# Nanobody substitutions against an HxlR-type helix-turn-helix protein

The site on this HTH hxlR-type domain-containing protein posed a mixed chemical problem. Leucines and aromatic rings lay among glutamates, basic side chains and exposed backbone, spread over helices, strands and loops. Covering nonpolar surface is generally favorable, but any polar group covered along with it loses its water and needs a new partner.

Target sequence: MKKITSKSGCAVETTLSVIGGTWKPIILFRLLLGKMRFMQLAHSIPSVTQRMLTLQLRELECDGVILRTIYPEVPPRVEYELTELGFSLQPILEMMNDWGRNYQKINEVSNDNLDIT

Starting nanobody: DVQLVESGGGLVQAGGSLRLSCAASGFDFSEYRMYWGRQAPGKGREWVSSISADGNMTAYASSVKGRFTISRDNAKNTLYLQMNNLKPEDTALYYCAKSGLDKYGNRDSNPIDYWGQGTQVTVSS

Predicted complex (target, then binder):
């Protein structure tokens, strides 16, 4: 478990210690809809390597935001889903997505205007 | 024993509506997050929507957002999916699923796959 303190005195640093980086917010966003196996997550996130995904999932599990469940099949089936703490991130993840979409639109309009001139 | 029984599917024309139900038994329904998923012919399963145990937080796949509404009635142990403005690409077997942990974070001590049989939705163009 990570030490839950902030060097900057800003709680945003604490949030980033849990969800910071390229992959963790994306993984959490995918899991808002339901349980996913490792390969389902990997296929839903272009460019993430399986090694990187493994590391990200371990850290998210350690921080208590996801749960890894082993179903007693032969061979065993492993799935990931959000904990209640993980689901509490939903408004943040949705706002990140909304802001990102709007930023993309701004860049498209600016690029189109520059190209036209 | 945990049981999830889906119903309400059928054949409908594009632009139409259907309301799916998932009757739950064998567990304390009100303590668990629930999900709707679907599987189109020849394709893998995809999740469509999720709803918190108390019904206050919902999430939707982008392909259905604004058209589908997930809801639950904890007194009746029933999960619902209202599907409006249906499109041919919504054609699939729809099923509900139960979270593997309750709203307090307690894991099921004997995790079992809680997928239902499913109910077929066919949208004609």
């Amino acid at each position: 478990m990570k030490k839950i303190t902030s060097k900057s005195g800003c709680a945003v640093e604490t949030t980033l210690s849990v969800i910071g980086g390229t992959w963790k917010p994306i993984i959490l966003f995918r899991l808002l809809l339901g349980k996913m196996r490792f390969m389902q997550l990997a296929h839903s996130i272009p460019s993430v390597t399986q090694r990187m995904l493994t590391l990200q999932l371990r850290e998210l599990e350690c921080d208590g935001v996801i749960l890894r469940t082993i179903y007693p099949e032969v061979p065993p089936r492993v799935e990931y889903e959000l904990t209640e703490l993980g689901f509490s991130l939903q408004p943040i993840l949705e706002m990140m997505n909304d802001w990102g979409r709007n930023y993309q639109k701004i860049n498209e309009v600016s690029n189109d205007n520059l190209d036209i001139t | 024993d945990v049981q999830l029984v889906e119903s309400g599917g059928g054949l409908v024309q594009a632009g139409g509506s259907l309301r799916l139900s998932c009757a739950a038994s064998g567990f304390d329904f009100s303590e668990y997050r629930m999900y709707w998923g679907r599987q189109a012919p020849g394709k893998g399963r995809e999740w469509v929507s999720s709803i918190s145990a108390d019904g206050n937080m919902t999430a939707y796949a982008s392909s259905v957002k604004g058209r589908f509404t997930i809801s639950r009635d904890n007194a009746k142990n029933t999960l619902y999916l209202q599907m409006n403005n249906l499109k041919p690409e919504d054609t699939a077997l729809y099923y509900c699923a139960k979270s593997g942990l309750d709203k307090y974070g307690n894991r099921d001590s004997n995790p079992i796959d809680y997928w239902g049989q499913g109910t077929q939705v066919t949208v004609s163009s």

All structures and outcomes here were computed, and none was tested at the bench. Residues are numbered sequentially along each chain, with no antibody numbering scheme. Every substitution was made in the nanobody, and each mutant was built on and compared with the baseline, meaning the best design up to that point.

## 1. Arg33→Tyr and Ser99→Gly

Next to the starting design, the mutant with Arg33→Tyr and Ser99→Gly was predicted to bind far worse. In CDR1, Arg33 had formed a salt bridge with target Glu84 and rested against target Phe87, while Ser99 in CDR3 had hydrogen-bonded to target Glu81. The mutant had no reliable docked position. Depriving the acidic patch of its partners was a plausible cause, though neither substitution could be blamed individually.

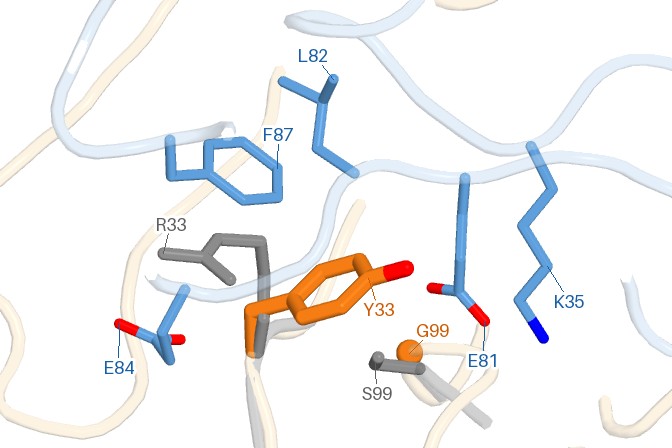
Arg33→Tyr and Ser99→Gly are laid onto the earlier pose, with old side chains gray, new ones orange, and target Lys35, Glu81, Leu82, Glu84 and Phe87 blue. Here and below, any dashes link polar atoms that lie close in one sampled model; the description keeps to bonds found in a majority of the models.

## 2. Arg33→Phe and Asp102→Leu

Modeled together, Arg33→Phe and Asp102→Leu appeared to impair binding severely, leaving no trustworthy pose. Phenylalanine could in principle stack against target Phe87, but it could not replace arginine's charge pairing with target Glu84. Asp102 in CDR3 had only grazed that glutamate, yet its replacement might also have contributed.

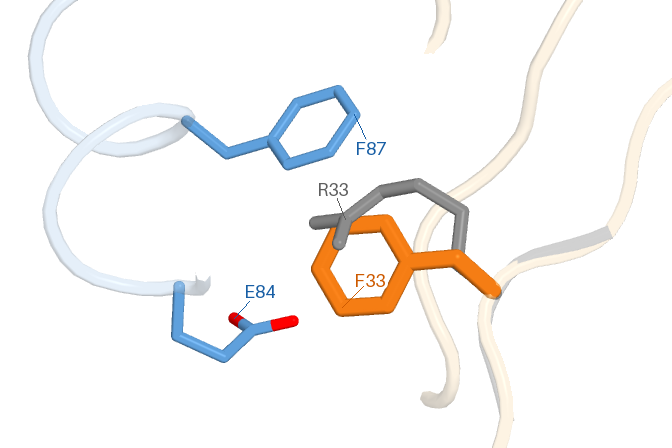
Arg33→Phe is superimposed on the earlier pose beside target Glu84 and Phe87.

## 3. Ser50→Phe and Ser99→Glu

Taken as a pair, Ser50→Phe and Ser99→Glu were expected to give much looser binding than the baseline. Ser50 in CDR2 had hydrogen-bonded to the backbone of target Leu32, and Ser99 to target Glu81. No convincing complex emerged. The phenyl ring may have crowded a space that suited a hydroxyl, and the new glutamate may have repelled target Glu81.

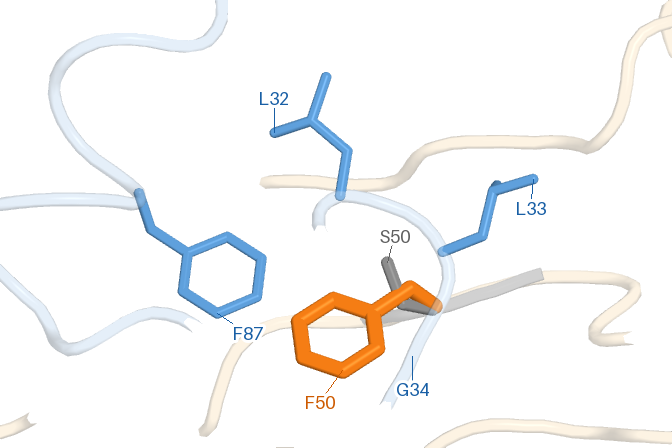
Ser50→Phe is placed on the earlier pose among target Leu32, Leu33, Gly34 and Phe87.

## 4. Pro111→Trp

On this prediction, Pro111→Trp would make binding far weaker. The CDR3 proline had lain against Thr69 and Tyr71 on a target strand, whereas the mutant could not be placed with confidence. Proline offers a compact nonpolar surface and restricts the backbone, so tryptophan may have spoiled the fit, the loop's shape or both.

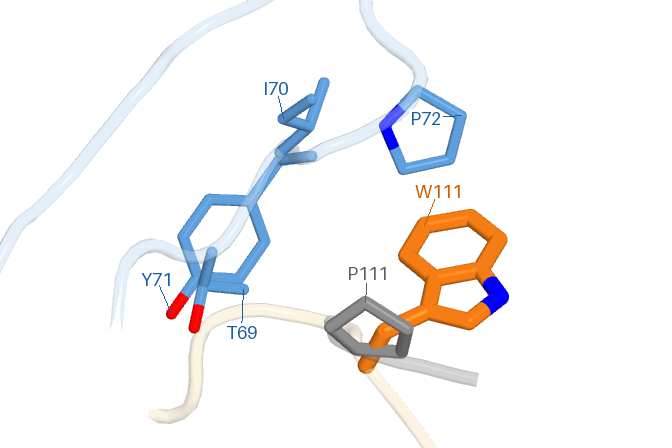
Pro111→Trp is shown with target Thr69, Ile70, Tyr71 and Pro72.

## 5. Met57→Leu and Arg107→Asn

The mutant carrying Met57→Leu and Arg107→Asn showed better predicted binding and became the baseline. In CDR2, Met57 had contacted target Gln90 and Pro91; leucine instead met Phe87, Ser88 and Pro91 on that helical surface. In CDR3, Arg107 had leaned on target Leu67 and hydrogen-bonded to the backbone of target Arg68, while asparagine merely brushed Leu67.

Elsewhere, binder Arg33 gained a salt bridge with target Glu81 and a hydrogen bond to the backbone of target Leu82, and binder Ser50 came against target Phe87. Leucine, which is less flexible than methionine, may have seated CDR2 better, but the effects of the substitutions were not separated.

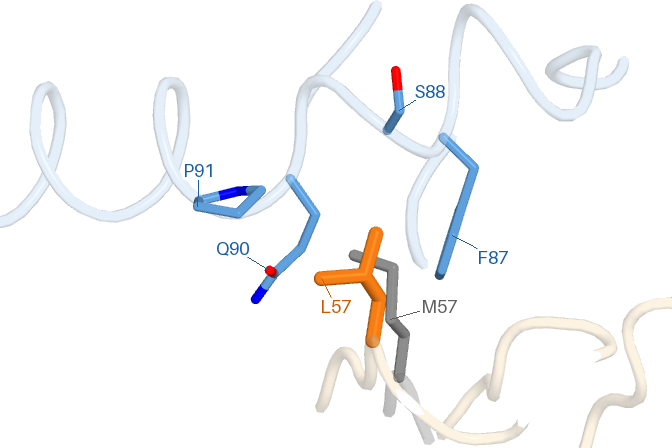
Met57→Leu is shown against target Phe87, Ser88, Gln90 and Pro91.

## 6. Ser50→Gly and Pro111→Ser

Compared with the new baseline, the mutant with Ser50→Gly and Pro111→Ser was computed to bind far worse. Ser50 had bonded to the backbone of target Leu32 and touched target Leu33 and Phe87, and Pro111 had covered target Thr69, Tyr71 and Pro72. The mutant lacked a dependable pose. Each substitution removed contact surface and added backbone freedom, so either could have been responsible.

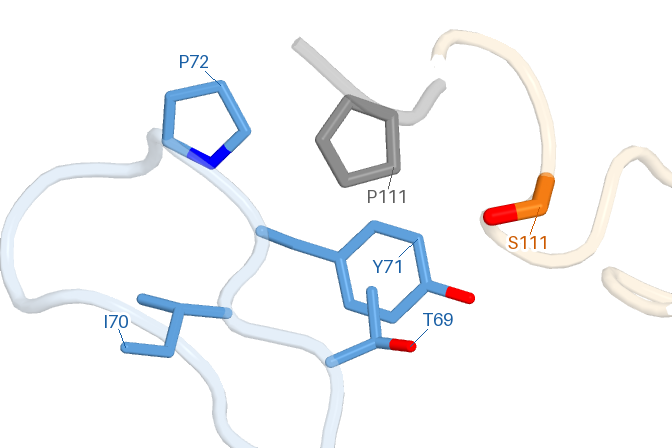
Pro111→Ser is overlaid on the earlier pose near target Thr69, Ile70, Tyr71 and Pro72.

## 7. Thr58→Leu

When Thr58→Leu was modeled, it appeared to damage binding badly, and the nanobody's position became uncertain. This CDR2 residue had hydrogen-bonded to target Gln90 through its backbone, which leucine could also have done, so the contacts did not explain the result. A larger nonpolar side chain might have disturbed the local conformation.

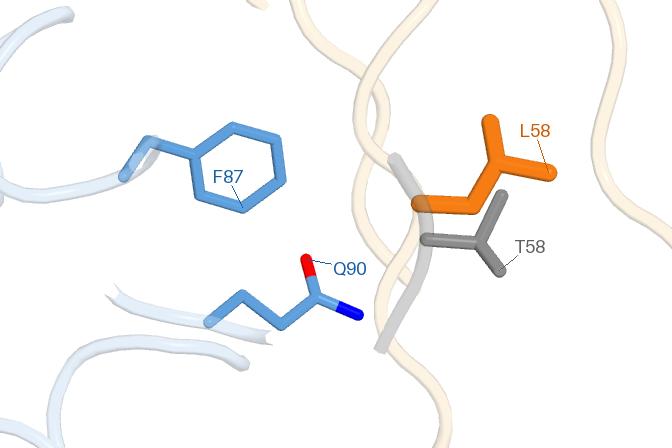
Thr58→Leu is shown near target Phe87 and Gln90.

## 8. Asp28→Thr and Leu101→Ile

Taken together, Asp28→Thr and Leu101→Ile were predicted to tighten binding, and both were carried forward. Position 28 in CDR1 made no consistent target contact before or after. In CDR3, isoleucine sat against target Leu67 and Thr83 as leucine had, keeping a nonpolar partner there with a different branch point.

The contacts shifted elsewhere. Binder Arg33 lost its salt bridges to target Glu81 and Glu84 but gained a hydrogen bond to the backbone of target Leu32. The backbone of binder Ala53 bonded to target Glu84, and binder Ala59 met target Phe87 as binder Ser50 left it. This suggested a small reseating of the nanobody, which could not be assigned to either substitution.

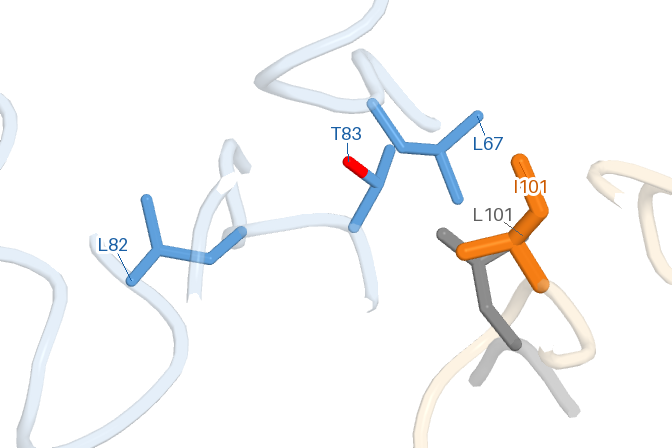
Leu101→Ile is shown with target Leu67, Leu82 and Thr83.

## 9. Leu57→Ser and Ile112→Phe

By this calculation, Leu57→Ser with Ile112→Phe would weaken binding greatly, and no credible docking remained. Leu57 had covered target Phe87, Ser88 and Pro91, a largely nonpolar patch that serine would probably fill poorly. Ile112 in CDR3 had only skimmed target Tyr71, but a bulkier ring there could also have been disruptive.

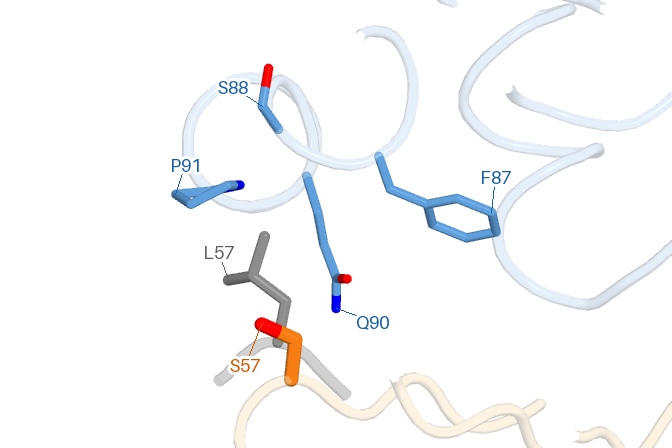
Leu57→Ser is shown beside target Phe87, Ser88, Gln90 and Pro91.

## 10. Ser52→Arg and Gly100→Arg

The mutant with Ser52→Arg and Gly100→Arg showed much poorer predicted binding, with no well-defined pose. Ser52 in CDR2 had rested on target Phe87, and the backbone of Gly100 in CDR3 had hydrogen-bonded to target Glu81. Although positive charge might seem to suit the nearby glutamates, one or both arginines were perhaps too large for such close quarters.

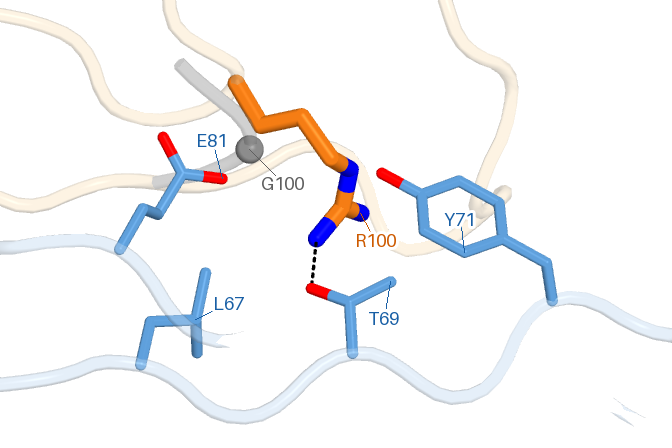
Gly100→Arg is shown among target Leu67, Thr69, Tyr71 and Glu81.

## 11. Gly100→Thr

Next to the baseline, the Gly100→Thr mutant was predicted to bind better, and it took over as the baseline. Threonine kept the backbone hydrogen bond to target Glu81 and added side-chain hydrogen bonds to target Lys35, Tyr71 and Glu81. A hydroxyl can both donate and accept, which probably suited this cluster of amine, phenol and carboxylate without demanding much room.

Binder Arg33 recovered its salt bridge with target Glu84 while giving up the backbone of target Leu32, and binder Ser50 returned to target Phe87. Binder Tyr35 and Trp47 no longer pressed against target Lys35.

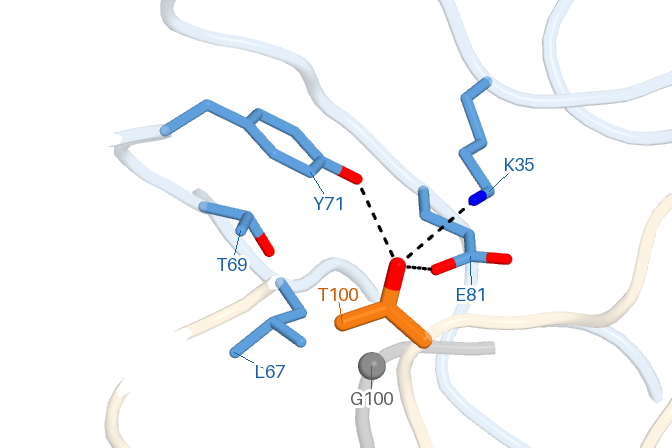
Gly100→Thr is shown with target Lys35, Leu67, Thr69, Tyr71 and Glu81.

## 12. Thr58→Ser

In the model, Thr58→Ser appeared to leave binding about the same, so the baseline kept threonine. Serine preserved the backbone hydrogen bond to target Gln90, and the backbone of binder Ala53 picked up a bond to target Glu84. Set beside the leucine result, this suggested that position 58 preferred a small hydroxyl-bearing residue, with threonine's methyl group optional.

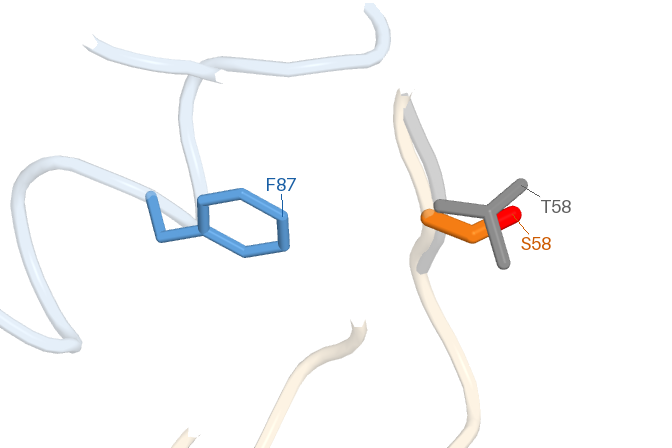
Thr58→Ser is shown near target Phe87.

## 13. Tyr35→Asp and Ile51→Val

In combination, Tyr35→Asp and Ile51→Val were expected to leave the nanobody far less tightly bound, and its placement was unreliable. Tyr35 in CDR1 had lain over target Leu33 and Gly34 and hydrogen-bonded to target Glu81. Aspartate lacked that reach and brought negative charge toward a glutamate. It seemed the likelier cause, since Ile51 in CDR2 had scarcely reached target Phe87, but neither substitution was tried alone.

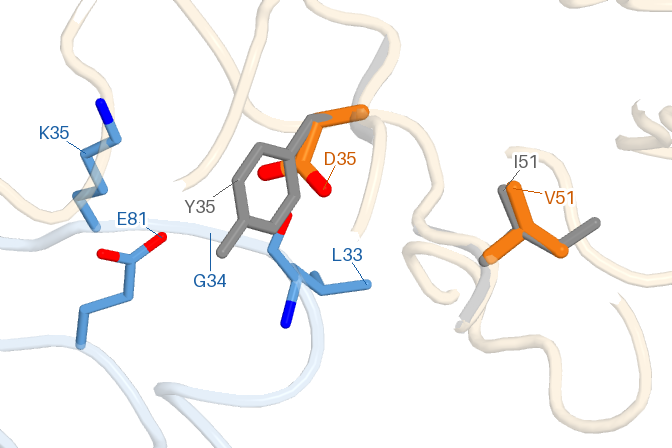
Tyr35→Asp and Ile51→Val are laid onto the earlier pose with target Leu33, Gly34, Lys35 and Glu81.

## 14. Asp102→Glu

On this prediction, Asp102→Glu would make binding much weaker, with no secure pose. Aspartate had made only glancing contact with target Glu84, and glutamate kept the charge while adding a methylene. The contacts did not account for so large an effect.

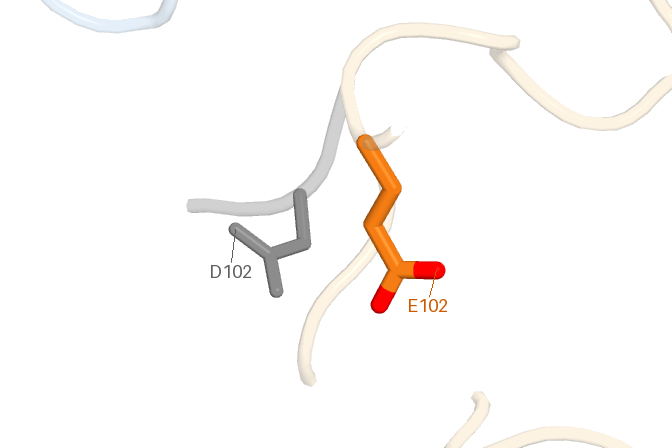
Asp102→Glu is superimposed on the earlier pose, with no target residue close enough to draw.

## 15. Arg33→Leu

The Arg33→Leu mutant showed far poorer computed binding and could not be docked convincingly. Arginine had lain along target Leu82 and Phe87, hydrogen-bonded to the Leu82 backbone and paired with target Glu84. Leucine could supply only nonpolar contact. Because an earlier baseline had managed without the salt bridge, arginine's reach and hydrogen bonding probably mattered beyond that charge pair.

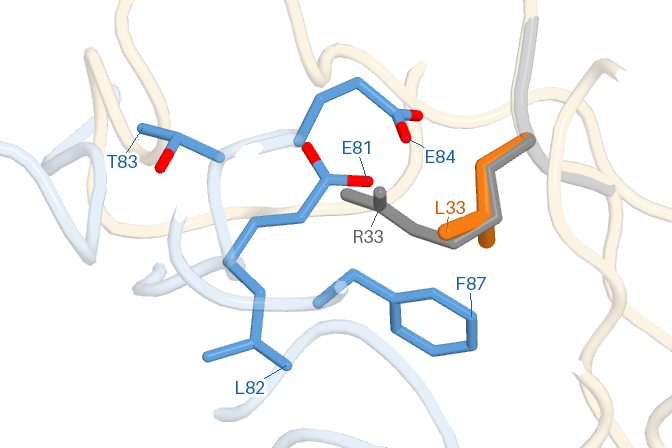
Arg33→Leu is placed on the earlier pose among target Glu81, Leu82, Thr83, Glu84 and Phe87.

## 16. Thr100→Gly and Pro111→Ser

Against the baseline, the mutant with Thr100→Gly and Pro111→Ser was predicted to bind far worse, without a reliable pose. It removed the hydroxyl that had engaged target Lys35, Tyr71 and Glu81, along with the ring that had rested on target Thr69 and Tyr71. Restoring glycine alone would simply have recreated mutant 8, which docked, so the loss of the pose pointed to Pro111→Ser.

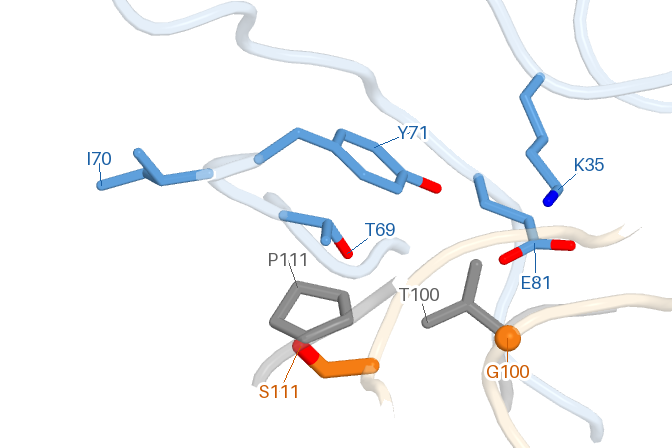
Thr100→Gly and Pro111→Ser are overlaid on the earlier pose with target Lys35, Thr69, Ile70, Tyr71 and Glu81.

## The best design and what the target favored

Mutant 11 was the best overall, carrying Asp28→Thr, Met57→Leu, Gly100→Thr, Leu101→Ile and Arg107→Asn. It was predicted to bind far better than the start, with moderate confidence in the modeled interface.

Final nanobody: DVQLVESGGGLVQAGGSLRLSCAASGFTFSEYRMYWGRQAPGKGREWVSSISADGNLTAYASSVKGRFTISRDNAKNTLYLQMNNLKPEDTALYYCAKSTIDKYGNNDSNPIDYWGQGTQVTVSS

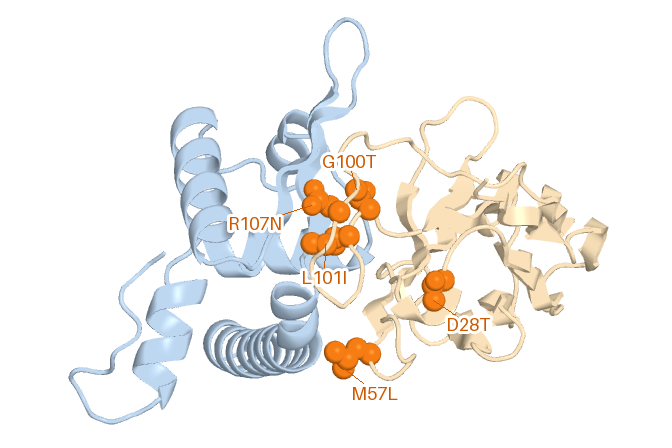
The whole final complex is shown with the target pale blue, the binder pale orange and the side chains that differ from the start as orange spheres.

Around the target's Glu81 and Glu84, the predictions favored hydrogen-bond donors of suitable length: the binder's long Arg33, aromatic Tyr35 and short Thr100, the last being the only gain traced to a single substitution. On the flanks they favored compact nonpolar side chains, with binder Leu57 on target Phe87 and Pro91, Ile101 on target Leu67 and Thr83, and Pro111 on target Thr69 and Tyr71. Small hydroxyl-bearing residues suited binder positions 50, 52 and 58. Binder Trp47 covered target Leu33 and Gly34, and binder Lys65 and Asp113 paired with target Glu94 and Arg77 respectively, though these positions were never varied.

The predictions argued most directly against replacing binder Arg33 with a nonpolar residue, giving up Pro111, putting leucine at 58 or lengthening Asp102. On the less direct evidence of paired substitutions, they also disfavored bulk at binder positions 50, 52 and 100, a small polar residue at 57, and new negative charge facing target Glu81.